# Antibody Fv variants against a HigA family antidote protein

The target is a HigA family addiction module antidote protein from Bacteroidota.

Target sequence: MANVFDKEGNEFRTPIAFHPGEFLLEEVEERGLKKTDFAKSIGMLPGNLSELFKGKRNINARIAVKLEIALGISAEYWLGLQSVYDLTIAREMEQV

Starting Fv, with VH and VL each numbered sequentially: VH: EVTLKESGPALVKPTQTLTLTCTFSGFPLNDPVEKVGWIRQPPGKALEWLANIFADDSKYYNPSLKNRLTISKDTSKNQVVLTMTNMDPVDTATYYCARGIVFWFDVWGQGTMVTVSS VL: DIQMTQSPSSLSASVGDRVTITCLASEDKRIMVAWYQQKPGKAPKLLIYAASNLESGVPSRFSGSGSGTDYTLTISSLQPEDFATYYCQQSRMDRLTFGGGTKVEIK

Every structure and binding effect described here is a prediction, and none has been measured.

## The VL loops and CDR-H2

Step 1 makes VL N53I in CDR-L2, which underperforms the starting design, the initial reference, in silico. The asparagine only grazes target T88, and the isoleucine variant cannot be placed reliably on the target. So faint a contact does not explain the drop. The reference is unchanged.

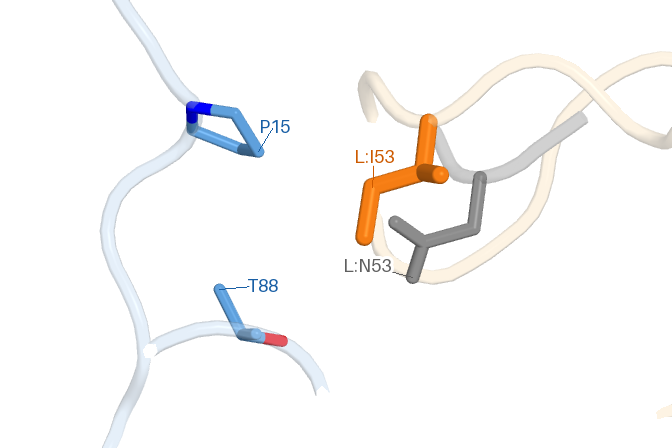
VL N53I is shown with target P15 and T88, with the old side chain in gray, the new one in orange and target residues in blue. Only one of the repeated predictions is pictured each time, with dashes for its possible hydrogen bonds; the discussion ignores those that don't recur across predictions.

Step 2, VL R30A in CDR-L1, also underperforms in silico. The arginine lies against target E22, F23 and E26, with a salt bridge to E22 and a backbone hydrogen bond to E26. The variant has no dependable pose, but alanine lacks both the reach and the positive charge that probably suit this acidic helix. The arginine stays.

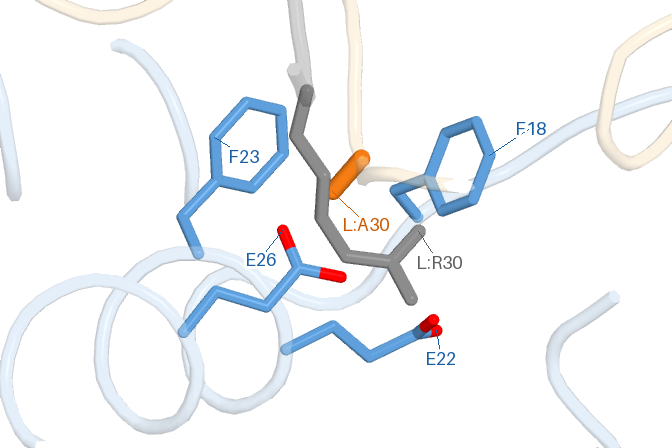
VL R30A is shown with target F18, E22, F23 and E26.

Step 3 pairs VL I31P with VL M32Y, and the pair underperforms the reference in silico. VL I31 brushes target F23, while VL M32 rests on target L81 and V84. No clear binding arrangement emerges for the variant. Proline may distort the loop, or the rigid tyrosine ring may fit less easily than flexible methionine. The effects cannot be separated, and neither substitution is kept.

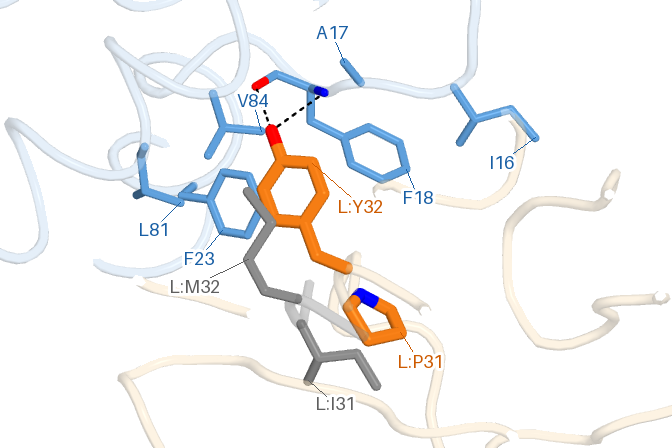
VL I31P and M32Y are shown with target I16, A17, F18, F23, L81 and V84.

With VH D56K and VL D94Y together, step 4 underperforms in silico. In the reference, VH D56 sits near the like charge of target E76, and VL D94 hydrogen-bonds to target S74. Lysine might be expected to relieve the repulsion, while tyrosine replaces a small polar partner with a large ring. The variant's pose is too uncertain to show either effect, and both substitutions are dropped.

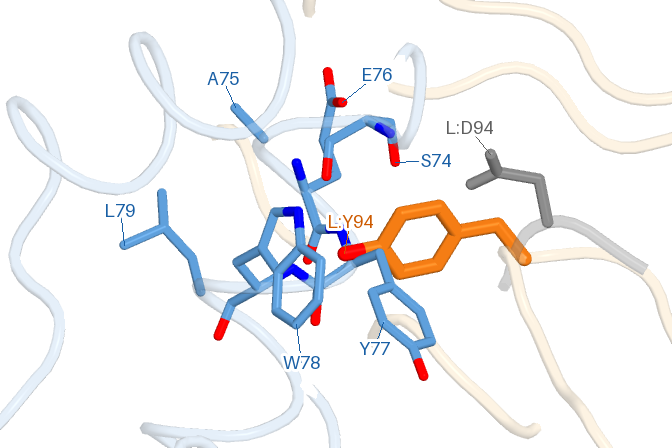
VL D94Y is laid onto the reference pose beside target S74, A75, E76, Y77, W78 and L79.

## CDR-L3 and CDR-H3 around target Y77

Step 5 makes VL M93N in CDR-L3 and outperforms the reference in silico. Methionine touches target E27, I73 and Y77, whereas the shorter asparagine keeps only I73. Meanwhile VH V102 gains contact with target Y77. A smaller polar residue may suit the acidic neighborhood and let CDR-H3 settle against the tyrosine. This variant becomes the reference.

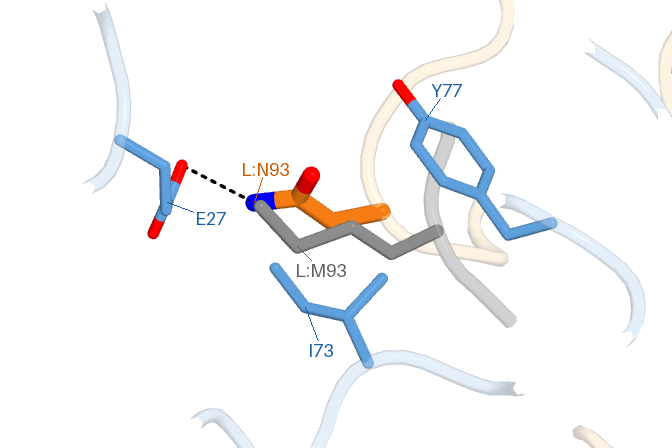
VL M93N is shown with target E27, I73 and Y77.

In step 6, VH V102L in CDR-H3 underperforms the new reference in silico. Valine sits against target E76 and Y77, but leucine only skims G80 and V84, and VH V33 loses its contact with target L79. The longer side chain seems to shift the VH loops rather than fill spare room. Valine is retained.

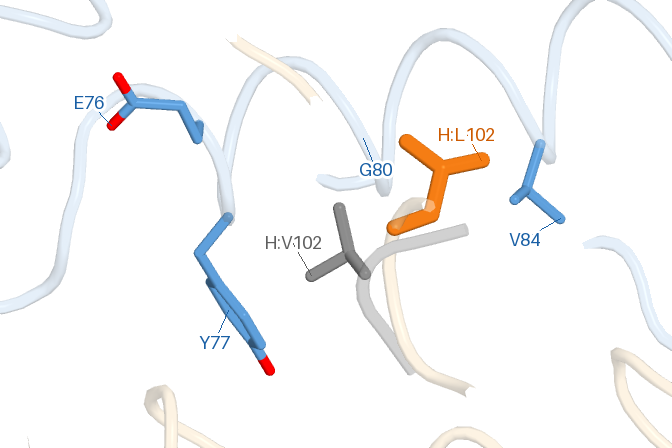
VH V102L is shown with target E76, Y77, G80 and V84.

## VL and the target helix from E22 to E30

Step 7 introduces VL K29Y in CDR-L1, and in silico it underperforms. Lysine lies along target E26 and forms a salt bridge with E30. Tyrosine touches both and hydrogen-bonds to E30, but carries no charge, and the salt bridge from VL R92 to target E26 also disappears. Charge pairing appears to be worth more here than added packing, so lysine stays.

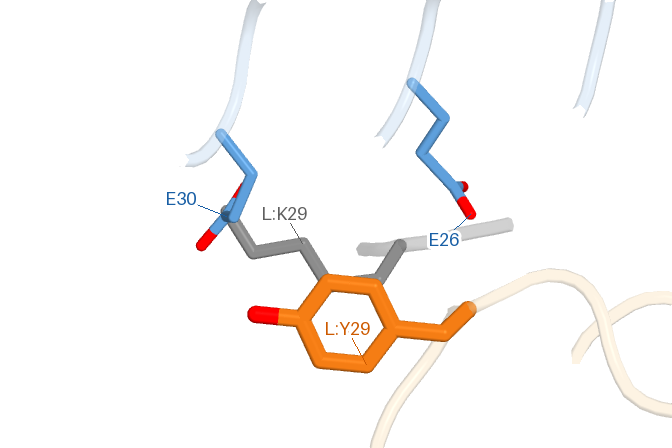
VL K29Y is shown with target E26 and E30.

Step 8 combines VL R30K with VL N53I, and the combination outperforms the reference in silico. Lysine preserves arginine's salt bridge with target E22, its packing against F23 and E26, and the backbone hydrogen bond to E26. VL N53, which in this reference touches target P15, gives way to an isoleucine resting on target T88.

Both substitutions are carried forward. VL N53I alone underperforms in step 1, but that background lacks VL N93, so the gain cannot be assigned to either substitution. Set beside step 2, the result suggests that VL position 30 suits a long, positive side chain.

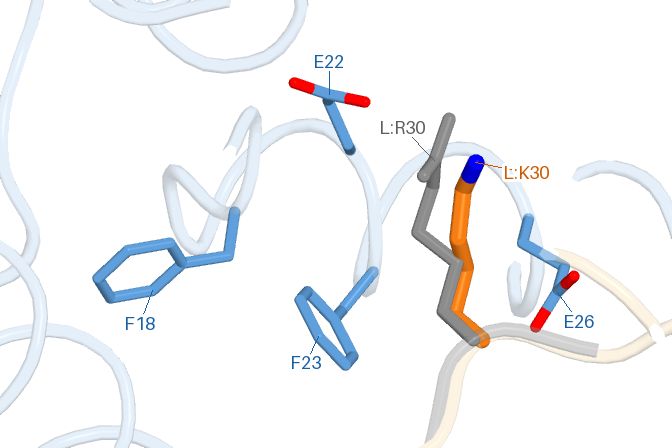
VL R30K is shown with target F18, E22, F23 and E26.

Step 9, VL R92I in CDR-L3, underperforms by a wide margin in silico. Arginine forms salt bridges with target E26, E27 and E30, while isoleucine hardly reaches Y77. Elsewhere, VL K30 picks up target F18 but loses its bridge to E22, and VH V33 and V102 lose target G80 and Y77, respectively. Removing the positive charge from this glutamate cluster probably unsettles both chains. The reference keeps arginine.

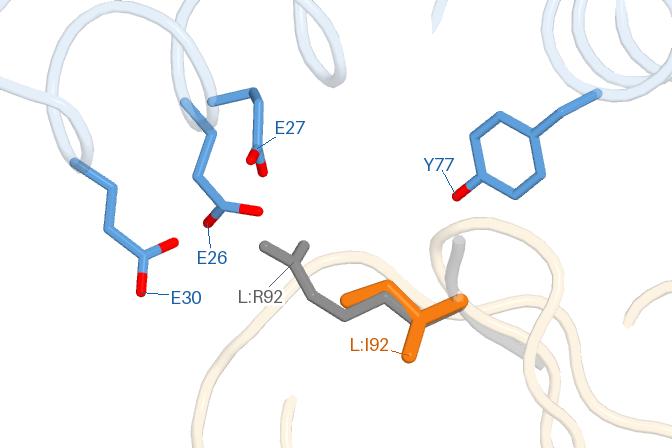
VL R92I is shown with target E26, E27, E30 and Y77.

In step 10, VL M32L roughly matches the reference in silico. Methionine here contacts target F23, L81 and V84, and leucine holds on to F23 and L81. VL N93 gains a hydrogen bond to target E27, while VL K30 loses its salt bridge with target E22. These changes may offset each other, and the patch seems to accept either aliphatic side chain. Methionine remains.

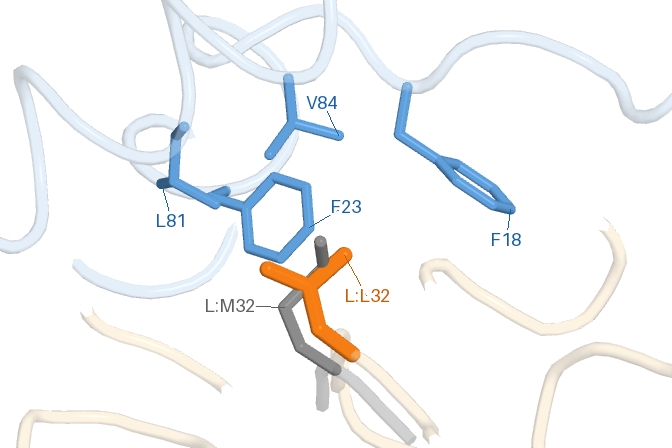
VL M32L is shown with target F18, F23, L81 and V84.

## CDR-H2 and the VL loops, centered on target S74 and E76

Step 11 makes VH D56S in CDR-H2, which outperforms in silico. Aspartate holds a negative charge close to target E76, whereas neutral serine hydrogen-bonds to that glutamate. Trading repulsion for a polar bond is the likely benefit.

VL N93 also gains a hydrogen bond to target E27 and a backbone hydrogen bond to target Y77. Against that, VH V33 leaves target G80, VL I53 leaves target T88, and VL E27 comes near the like charge of target E30. The serine variant is the new reference.

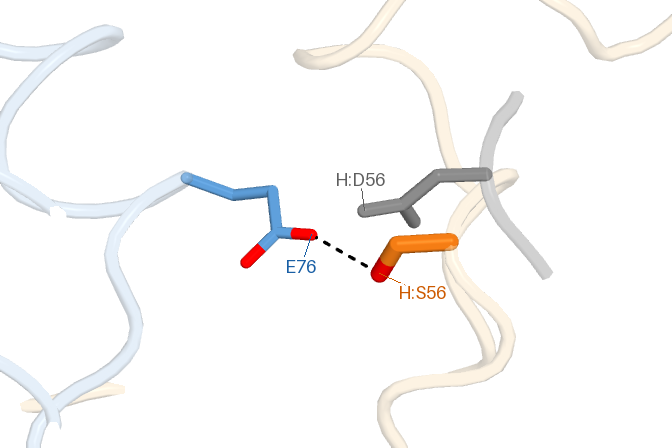
VH D56S is shown with target E76.

Step 12 joins VL M32W and VL D94M, and the variant underperforms heavily in silico. VL M32 rests on target L81 and V84, while VL D94 sits against target S74 and hydrogen-bonds to it, including its backbone. The variant yields no trustworthy pose. Tryptophan may crowd the hydrophobic patch, and methionine cannot reproduce aspartate's hydrogen bonding, but their shares of the loss are unknown. Neither is kept.

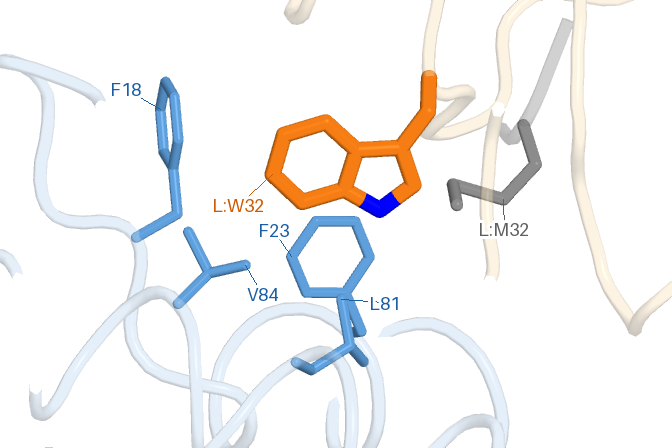
VL M32W is shown with target F18, F23, L81 and V84.

VL D94I, the only substitution in step 13, underperforms in silico. Isoleucine gives up the hydrogen bonds to target S74 and leans on E76 and Y77 instead. VH V102 trades target Y77 for G80, VL K29 loses target E26, and VL K30 gains packing on target E22. Although VL E27 no longer sits near target E30, that relief and the new packing apparently fail to repay the lost bonds. Aspartate stays.

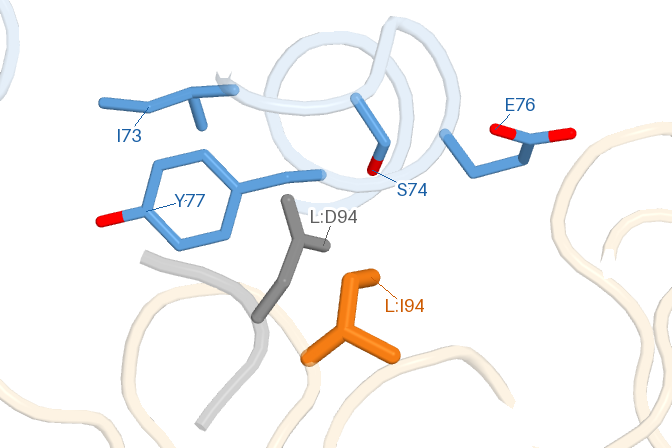
VL D94I is shown with target I73, S74, E76 and Y77.

Step 14 makes VH F54H in CDR-H2 and underperforms the reference in silico. Phenylalanine lies against target E76, whereas histidine makes only glancing contact with S74 and E76. The smaller, more polar ring probably covers the glutamate's carbon chain less well, and phenylalanine is retained.

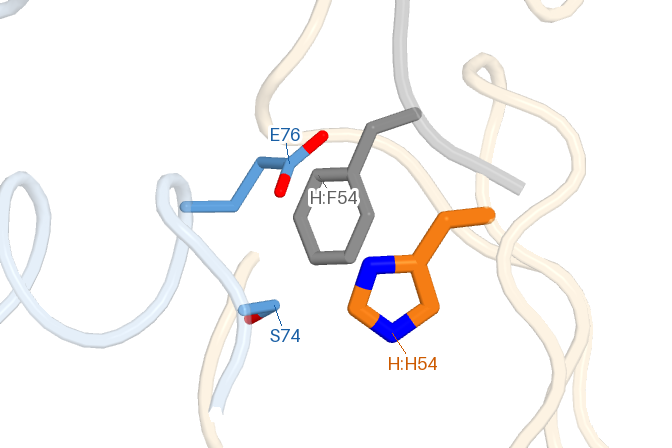
VH F54H is shown with target S74 and E76.

In step 15, VH Y60V in the same loop outperforms in silico. Tyrosine touches target S74, while valine has no consistent contact with the target. Elsewhere, VH V33 regains target G80 and VL K30 gains packing against target E22. Removing the ring may let the Fv seat better, though the local contacts alone do not explain the gain. The valine variant becomes the reference.

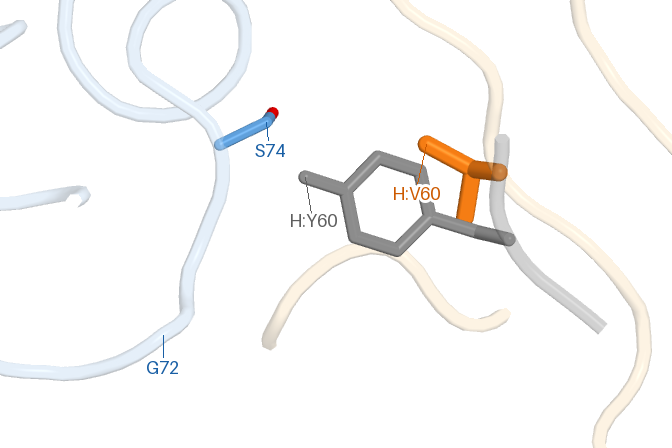
VH Y60V is shown with target G72 and S74.

Step 16 couples VH S58L with VL R92L, and together they underperform in silico. At VH 58, a hydrogen bond to target E76 becomes simple packing. At VL 92, the salt bridges to target E26, E27 and E30 give way to a faint touch on Y77. VH V102 also loses target E76, VL K29 loses target E26, and VL N93 loses its hydrogen bond to target E27. The lost charge echoes step 9, but either substitution may contribute, and neither is kept.

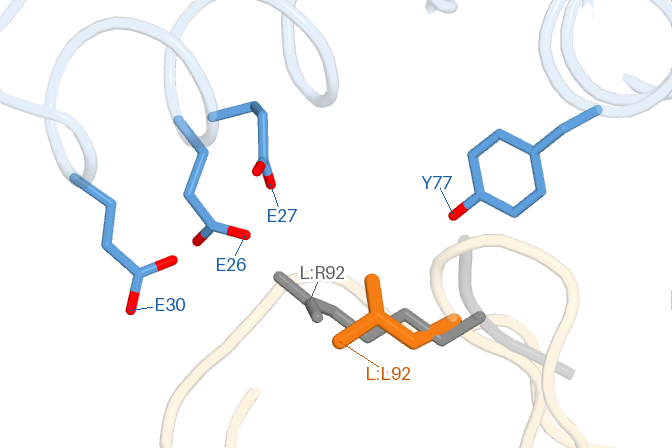
VL R92L is shown with target E26, E27, E30 and Y77.

## The whole interface

The best design is the reference from step 15, which far outperforms the start in silico and has a confidently predicted interface. It carries VH D56S and Y60V together with VL R30K, N53I and M93N.

Final Fv: VH: EVTLKESGPALVKPTQTLTLTCTFSGFPLNDPVEKVGWIRQPPGKALEWLANIFASDSKVYNPSLKNRLTISKDTSKNQVVLTMTNMDPVDTATYYCARGIVFWFDVWGQGTMVTVSS VL: DIQMTQSPSSLSASVGDRVTITCLASEDKKIMVAWYQQKPGKAPKLLIYAASILESGVPSRFSGSGSGTDYTLTISSLQPEDFATYYCQQSRNDRLTFGGGTKVEIK

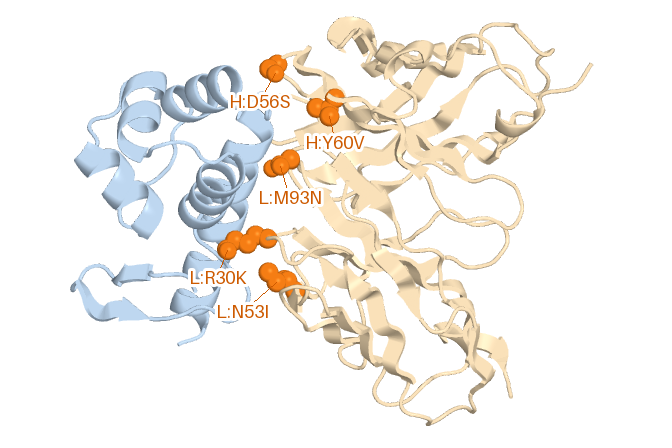
The final complex is shown with the target in pale blue, the binder in pale orange and the side chains that differ from the start as orange spheres.

The predictions favor positive charge along the target helix bearing E22, E26, E27 and E30. Arginine at VL 92 has the strongest support, followed by lysine at VL 29 and a long basic side chain at VL 30. Beside them, a small polar asparagine is preferred to methionine at VL 93.

Around target S74 and E76, the predictions favor short hydrogen-bonding side chains: aspartate at VL 94, serine at VH 56 and, less certainly, serine at VH 58. Packing there is better served by phenylalanine than histidine at VH 54, and by valine than leucine at VH 102. VH 60 does better with valine than tyrosine and needs no direct contact.

The target surface from Y77 to V84 is covered by hydrophobic residues: VH V33, F103 and W104, and methionine or leucine at VL 32. Those VH positions are never varied, so their roles rest on modelled contacts alone, as does the hydrogen bond from VL Y49 to target R91. VL I53 ends up against target I16, with no demonstrated benefit of its own.

The predictions disfavor neutralizing the basic VL residues, leaving an acid beside target E76, and exchanging the hydrogen bonds to target S74 for hydrophobic bulk. Large aromatic rings at VL 32 and proline at VL 31 also warrant caution, although they appear only in paired substitutions.